# A minibinder against the helical face of an Azospirillum YfiR family protein

The binder covered a mostly helical surface of this YfiR family protein from Azospirillum, where exposed hydrophobic side chains lay among charged ones beside a short stretch of strand. All structures and outcomes here were computed, and none was measured.

Target: MALGLALALAGVPGAGGGVGAASAEPLEAAVKATFLYKFIAFVSWPQTAFAAADSPFRLCVEGSDPFGELLDRAVAGQSAGGRPIELVRRPQFEKGAGCHVLYGTAPMDRLRGEPVLTVSDADAPGGSGAGAVITFMLREDRVRFVIDAAAAQDNRLAISSKLMSLAVRQ

Starting minibinder, 77 residues: MADEVRVAVVDFGDDDDLERQRIARRPAELPPRERAVAEEAIREYRASGSDEEVSIHRFRLPDGSRRLVFLQRPAPA

Modelled complex:
Amino acid sequence: MALGLALALAGVPGAGGGVGAASAEPLEAAVKATFLYKFIAFVSWPQTAFAAADSPFRLCVEGSDPFGELLDRAVAGQSAGGRPIELVRRPQFEKGAGCHVLYGTAPMDRLRGEPVLTVSDADAPGGSGAGAVITFMLREDRVRFVIDAAAAQDNRLAISSKLMSLAVRQ
Amino acid sequence: MADEVRVAVVDFGDDDDLERQRIARRPAELPPRERAVAEEAIREYRASGSDEEVSIHRFRLPDGSRRLVFLQRPAPA
């Protein structure tokens, strides 16, 4: 009659905690973080996206952060167009928050028309954010991406033909 | 299962070659040039005594190109 181990089911209540959270492998996340920085050289923002000639370039991570310190260390000592890079992490960014790049997995349509390079991730546990300009994906041990040119145009971003040619067709 | 260090080698130079990136479960799976850089990064990491889960190493090759190497140490057995 002893159900003695009913509480032993304290087995793994934090179930998906460890593994399911970000789900990105550390190396894959490191490469994606590097690409976030590298994309900047291939994209042009309107001057109105910057408050002043010396304003920082703002790289934003919305919601779950798969990169952690990898992003900080990958961009350490780097600049973008002569601007220092500012990393900002928040659960959510509203319109007008001043992001130049925004990585996240929430729907991106709310940011349409803002001069923001929206980046999402098809490998994220909850799926990618709809309407992102760039979406990461893993393909045969490589980080690849697709580009939505219409979304880029709506956000008044010019993407170089070189970056467009490197994107997976979609 | 294995003691092998997982490795990612990314071109991080001014040549804008985003296609030269490899993620491998073992350095031996990399093309020869990237493998040599990964092996050097592993030697540096071992010599440093660092216990970071992921380490970052920067290299300039003789042709002037640059590589960024990420090493992930194996999980404890």
């Amino acid at each position: 009659m002893a159900l003695g181990l009913a509480l032993a089911l304290a087995g793994v209540p934090g179930a998906g905690g460890g593994v399911g959270a970000a789900s990105a492998e550390p190396l894959e996340a490191a490469v994606k973080a590097t690409f976030l920085y590298k994309f900047i050289a291939f994209v042009s923002w309107p001057q109105t996206a910057f408050a002043a000639a010396d304003s920082p370039f703002r790289l934003c991570v919305e919601g779950s952060d798969p990169f952690g310190e990898l992003l900080d260390r990958a961009v350490a000592g780097q600049s973008a167009g002569g601007r220092p890079i500012e990393l900002v992490r928040r659960p959510q960014f509203e319109k007008g928050a001043g992001c130049h790049v925004l990585y996240g997995t929430a729907p991106m349509d709310r940011l349409r028309g803002e001069p923001v390079l929206t980046v999402s991730d098809a490998d994220a546990p909850g799926g990618s954010g709809a309407g992102a300009v760039i979406t990461f994906m893993l393909r045969e041990d490589r980080v690849r991406f697709v580009i939505d040119a219409a979304a880029a145009q709506d956000n008044r971003l010019a993407i170089s033909s070189k970056l467009m040619s490197l994107a997976v067709r979609q | 299962m294995a003691d092998e260090v997982r490795v990612a080698v990314v071109d991080f130079g001014d040549d804008d070659d985003l296609e030269r990136q490899r993620i491998a479960r073992r350095p031996a799976e990399l093309p020869p040039r990237e493998r040599a850089v990964a092996e050097e990064a592993i030697r540096e990491y071992r010599a440093s005594g660092s216990d970071e889960e992921v380490s970052i190493h920067r290299f300039r090759l003789p042709d002037g190109s640059r590589r960024l190497v990420f090493l992930q140490r194996p999980a404890p057995a």

At the outset, the binder's strands lay against target L27, A30, V31 and T34, with its second strand reaching target R142 and V143. A binder loop met target F35, K38, F42, K162 and L166, and the third strand ran past target L70 and R73. Each design was made from the running best and compared with it; edits always refer to the binder.

## The helical face and its rim

Where D17E/Q72A was made in design 1, predicted affinity slipped. Binder Q72, on the fourth strand, had rested against target P26 and L27, while loop residue D17 had no lasting partner. The variant could not be placed reliably. Alanine may have left the start of the target helix uncovered, but neither edit was tested alone.

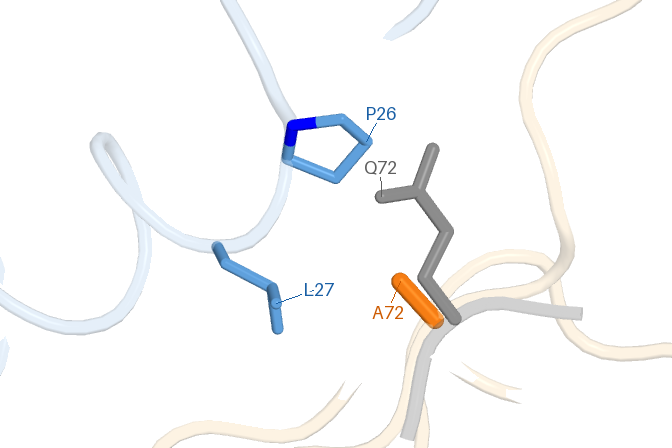
Q72A beside target P26 and L27, with the old side chain in gray, the new one in orange and target residues in blue. These views use one predicted model apiece and draw its polar contacts as dashes; the description keeps to bonds found in a majority of the models.

The model indicated that R22K, design 2, left the interface about as strong. Binder R22, on the second strand, had sat near the like charge of target R142; lysine only grazed target D141. Binder E19 and Q21 gained backbone hydrogen bonds to R142, but the swap kept the positive charge and was not retained.

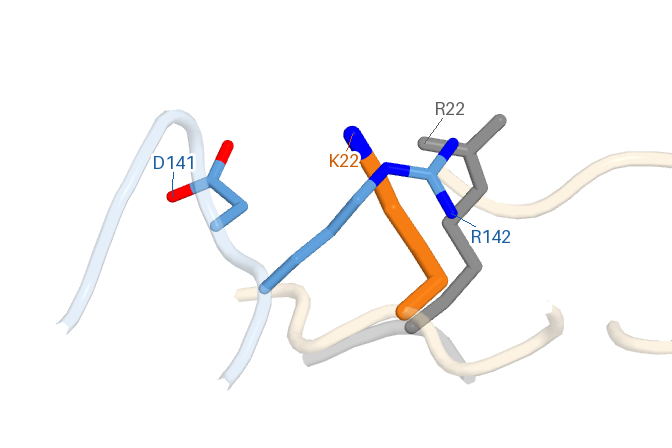
R22K with target D141 and R142.

With R6K/L18I, design 3 was predicted to bind no differently and was set aside. Binder K6 kept arginine's salt bridge to target E25 and contact with L27, but lost the bridge to E28. In the loop, I18 kept target F35 and L166 and traded K38 and F42 for F39. The binder moved, and its Q21 lost packing against target V143.

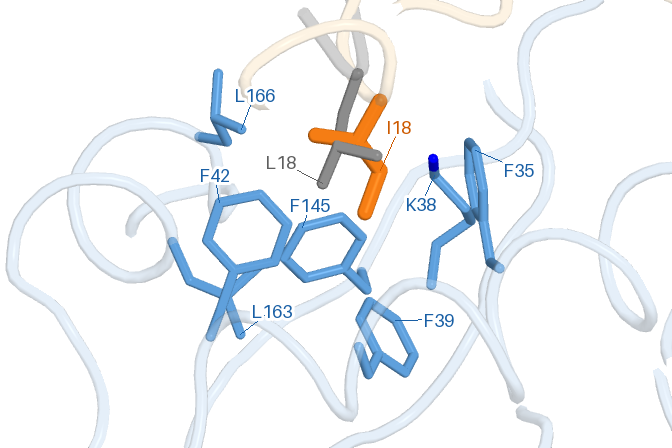
L18I among target F35, K38, F39, F42 and L166.

After D16G/Q21N, design 4 was expected to form its complex far more readily, and it became the running best. Binder D16 had lain against target F42 and K162; glycine instead made a backbone hydrogen bond to K38. On the second strand, the shorter N21 kept glutamine's contacts with target F35, R142 and V143, including the hydrogen bond to the V143 backbone, and added V31.

The binder resettled, bringing its F70 onto target V31 and drawing its L18 and E19 off L166. A more flexible loop and a shorter amide may have allowed closer seating, though their shares could not be separated.

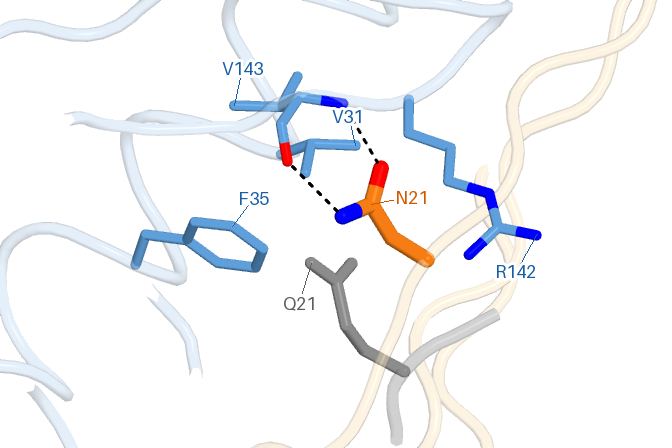
Q21N with target V31, F35, R142 and V143.

## The binder's third and fourth strands

Our calculations indicated that I56L, design 5, disfavored complex formation. Binder I56, on the third strand, had touched target L9 and R73, whereas leucine held neither. Binder L18 gained contact with target K38, but G16 lost its hydrogen bond there. Isoleucine's branching near the backbone probably suited this strand better, and it stayed.

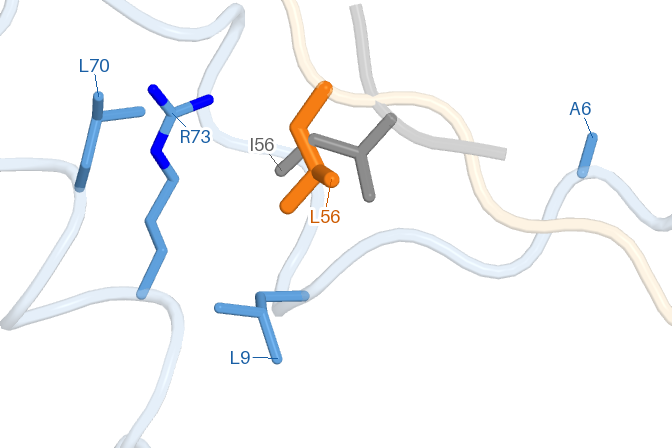
I56L with target A6, L9, L70 and R73.

When R66I was introduced in design 6, predicted binding weakened sharply. Neither side chain at this fourth-strand position engaged the target consistently, so direct contacts did not explain the loss. The binder shifted, its L18 reaching target K38 and L166 while its G16 lost the bond to K38. Arginine was kept.

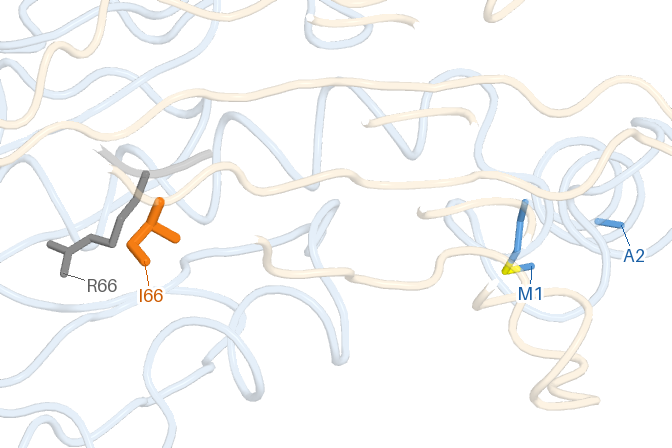
R66I with target M1 and A2.

## The target's strand edge

Where R22V/I23G/R66L was made in design 7, computed affinity fell steeply. Binder I23, on the second strand, had covered target L27 and E28 and shared a backbone hydrogen bond with D141. Glycine merely brushed D141 and R142, and binder V22 hardly reached R142. Binder L66 made no lasting contact.

The complex rearranged, with binder V10 and N21 leaving target V31. Losing the isoleucine was a plausible cause, but replacing R66 had already been costly alone. All three edits were dropped.

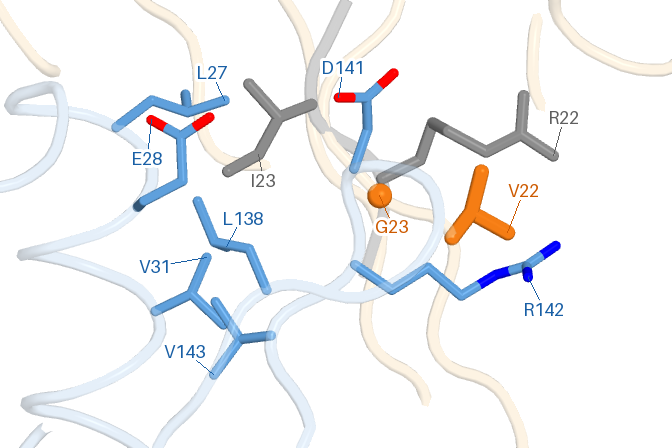
I23G and R22V with target L27, E28, V31, D141 and R142.

The model indicated that R20E, design 8, strengthened the interface. Binder R20, on the second strand, had no regular partner, while glutamate formed salt bridges with target R142 and R144. Backbone hydrogen bonds also appeared from binder N21 to target R142 and from binder V54 to target R73. The acid likely complemented this positive edge, and the design became the running best.

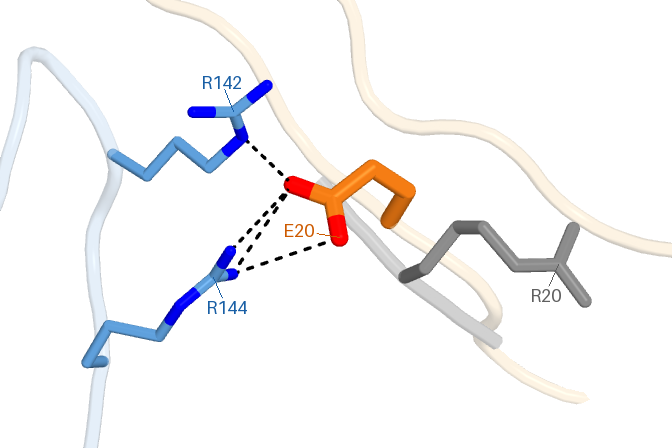
R20E with target R142 and R144.

## The loop over the aromatic patch

With D11R/D17E/L18I, design 9 was predicted to bind better and took over as the running best. Binder E17 kept aspartate's contact with target F42 and salt bridge to K162, and its longer chain also lay along K162 and L166. Binder I18 spread over target T34, F35 and K38, where leucine had met only F35. Position 11, on the first strand, stayed clear of the target.

Binder F12 gained target T34, although A8 and V10 loosened from L27 and V31, and E20 kept its bridge only to R142. Broader loop coverage may explain the gain, but no edit was isolated. D17E and L18I had both appeared earlier without benefit, in other combinations.

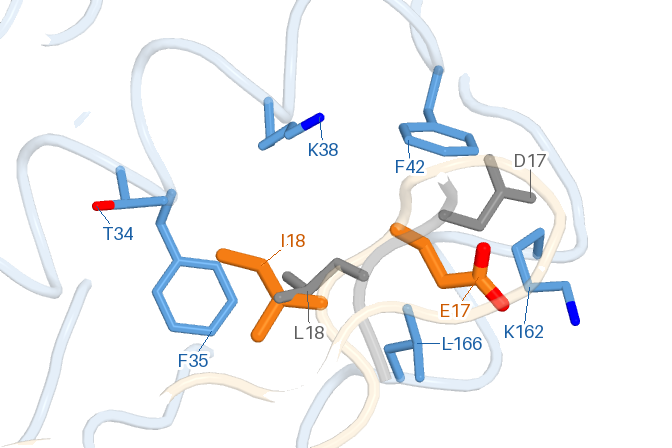
D17E and L18I with target T34, F35, K38, F42, K162 and L166.

After D15E/G16A/R22S, design 10 was expected to form its complex less readily and was not kept. Binder E15 lost aspartate's faint contact with target F42 and K162, A16 lost the hydrogen bond to K38, and E17 left L166. Binder S22 hydrogen bonded to target R142 and removed a like-charge pairing, but any benefit seemed outweighed by the disturbed loop.

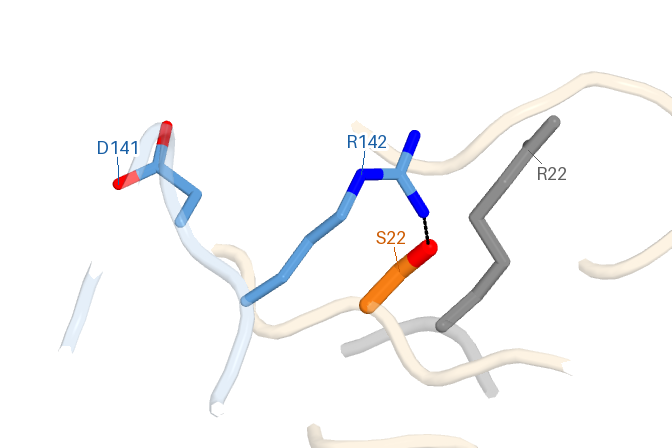
R22S with target D141 and R142.

## The hydrophobic center and its margins

Our calculations indicated that A8N, design 11, strongly disfavored complex formation. Binder A8, on the first strand, had lightly touched target L27 and V31; with asparagine, no dependable arrangement emerged. An amide probably fitted poorly against side chains that offered no hydrogen-bond partners, and alanine stayed.

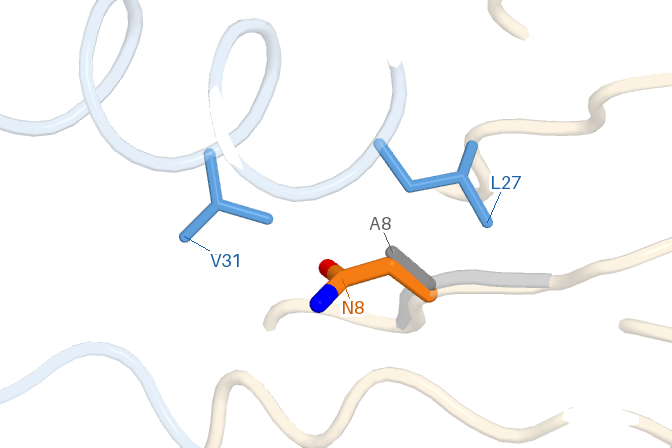
A8N, laid onto the earlier design's pose, with target L27 and V31.

When A8L/E17A/E53K was introduced in design 12, predicted binding weakened. Binder L8 reached target L27, A30 and V31, but R6 lost L27 and F70 lost V31, suggesting crowding. Binder A17 kept only target F42, with E19 taking over the salt bridge to K162. In another loop, binder K53 lost glutamate's slight contact with target P26. Any of these edits could have contributed, and none was retained.

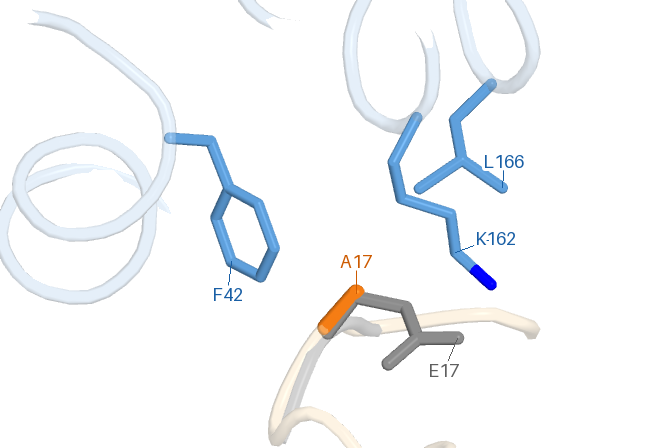
E17A with target F42, K162 and L166.

Where E19M was made in design 13, computed affinity was about the same. Binder E19, on the second strand, had no persistent contact, and methionine only skimmed target L166. That was apparently too little burial to matter, so glutamate remained.

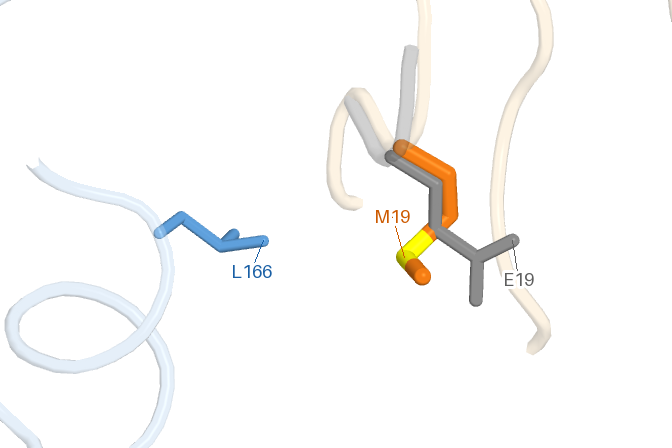
E19M with target L166.

The model indicated that E53R, design 14, weakened the interface. Arginine lost the binder's glancing contact with target P26, though binder V10 regained target V31. These small changes did not explain the result. The charge reversal may have mattered, consistent with the design carrying E53K, and it was discarded.

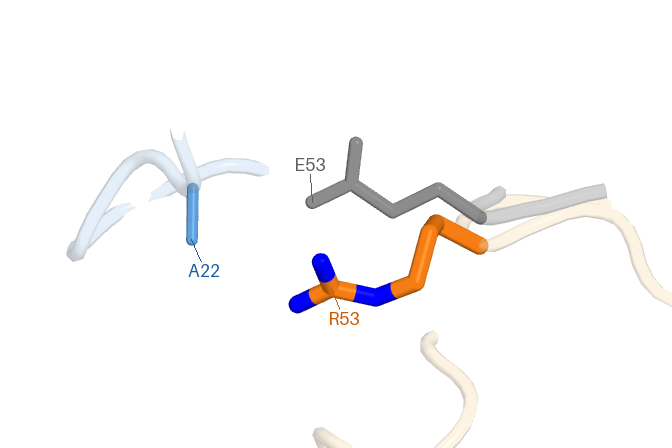
E53R near target A22, with the old binder laid onto the new pose.

## Strand and loop contacts along the helix

With N21A/I23Y/Q72L, design 15 was predicted to bind far worse and was rejected. Binder N21 had touched target V31, R142 and V143, I23 had covered L27 and E28, and Q72 had met P26 and L27. The variant had no trustworthy placement. Alanine could not supply the side-chain hydrogen bond to V143 and tyrosine may have been too bulky, but the edits could not be judged separately.

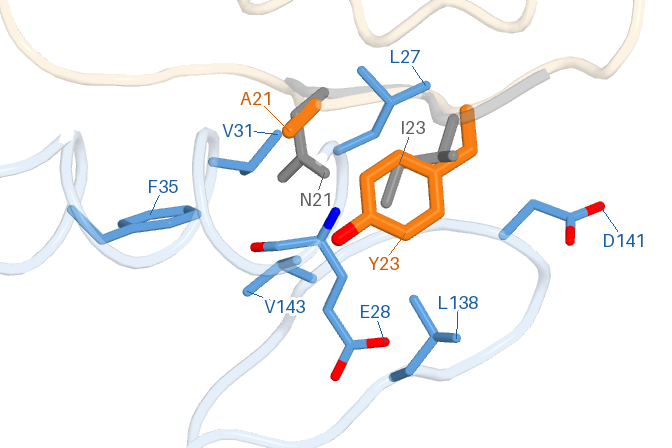
I23Y and N21A, laid onto the earlier design's pose, with target L27, E28, V31, F35, D141 and V143.

After G16L, design 16 was expected to form its complex less readily. Leucine kept the loop's backbone hydrogen bond to target K38. Binder E20 lost packing against target R142, while binder V10 and I23 gained V31 and R6 regained its bridge to E28. The contacts gave no clear explanation; the loop may prefer glycine's backbone freedom. Glycine was kept.

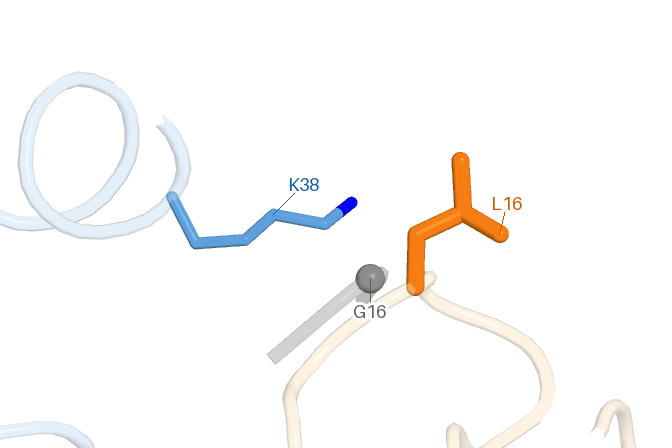
G16L with target K38, the old binder laid onto the new pose.

Our calculations indicated that G16M/V54L, design 17, disfavored complex formation. Binder M16 preserved the bond to target K38. On the third strand, V54 had touched target P26 and L70 and made a backbone hydrogen bond to R73; leucine kept only L70. The binder shifted, and its E52 lost the salt bridge to R73. Either larger side chain could have been responsible, and neither was carried forward.

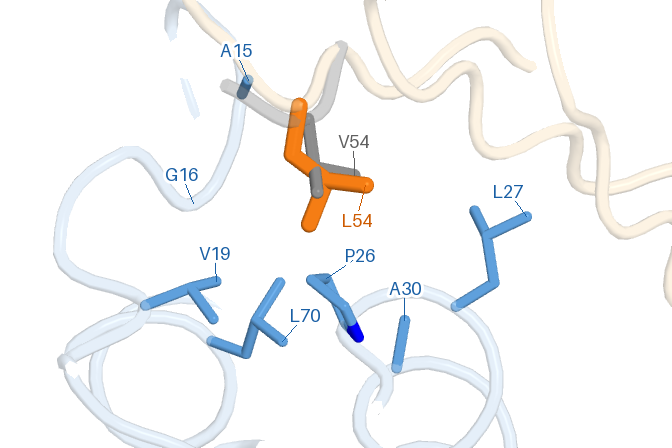
V54L with target P26, L27, A30 and L70, the old binder laid onto the new pose.

When I18L/F70L was introduced in design 18, predicted binding weakened. Binder L18 kept target F35 but lost T34 and K38, while L70, on the binder's fourth strand, still met target A30 and V31. The binder moved, costing its F12, E17 and E20 their packing against target T34, L166 and R142, respectively. The narrower loop contact suggested a preference for isoleucine, though F70L may have contributed. Both edits were dropped.

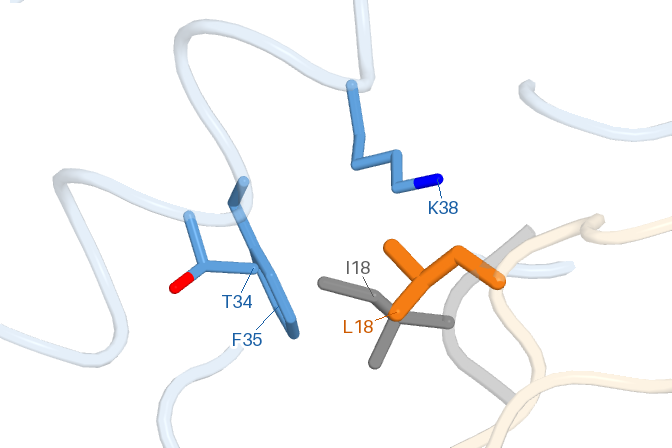
I18L with target T34, F35 and K38.

## What the target wants

The overall best was design 9, carrying D11R/D16G/D17E/L18I/R20E/Q21N, with a confidently modelled interface and far better predicted binding than the start.

Its sequence: MADEVRVAVVRFGDDGEIEENRIARRPAELPPRERAVAEEAIREYRASGSDEEVSIHRFRLPDGSRRLVFLQRPAPA

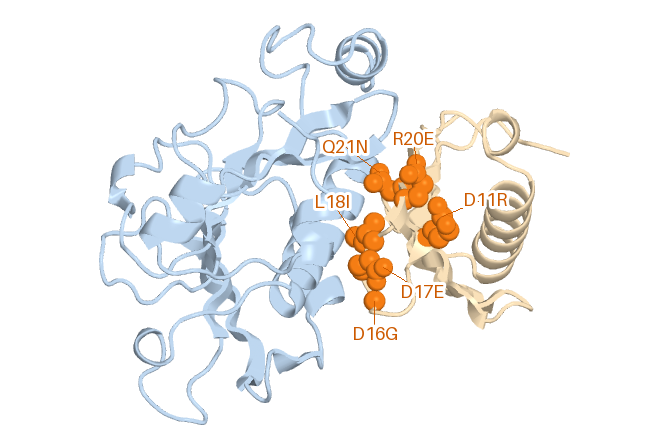
The whole final complex, with the target in pale blue, the binder in pale orange and side chains that differ from the start as orange spheres.

The predictions favored hydrophobic coverage of the target helix from L27 to K38, supplied by binder F12, I18, I23 and F70, with small, nonpolar A8 alongside and R6 and Q72 at the helix's start. In the loop, they favored glycine at binder position 16 near target K38, and a long acid at 17 reaching target F42, K162 and L166.

At the strand edge, they favored an acid at binder position 20 facing target R142 and a short amide at 21 bonding to the V143 backbone. Near target L70 and R73, the preferred arrangement was binder E52 with the β-branched V54 and I56. Single edits supported positions 8, 16, 20 and 56; the other preferences rested on grouped edits or modelled contacts.

The predictions argued against a polar amide at binder position 8, bulk at 16, leucine at 56, a positive charge at 53 and a hydrophobic replacement for R66, even though the last two positions had little or no direct contact with the target.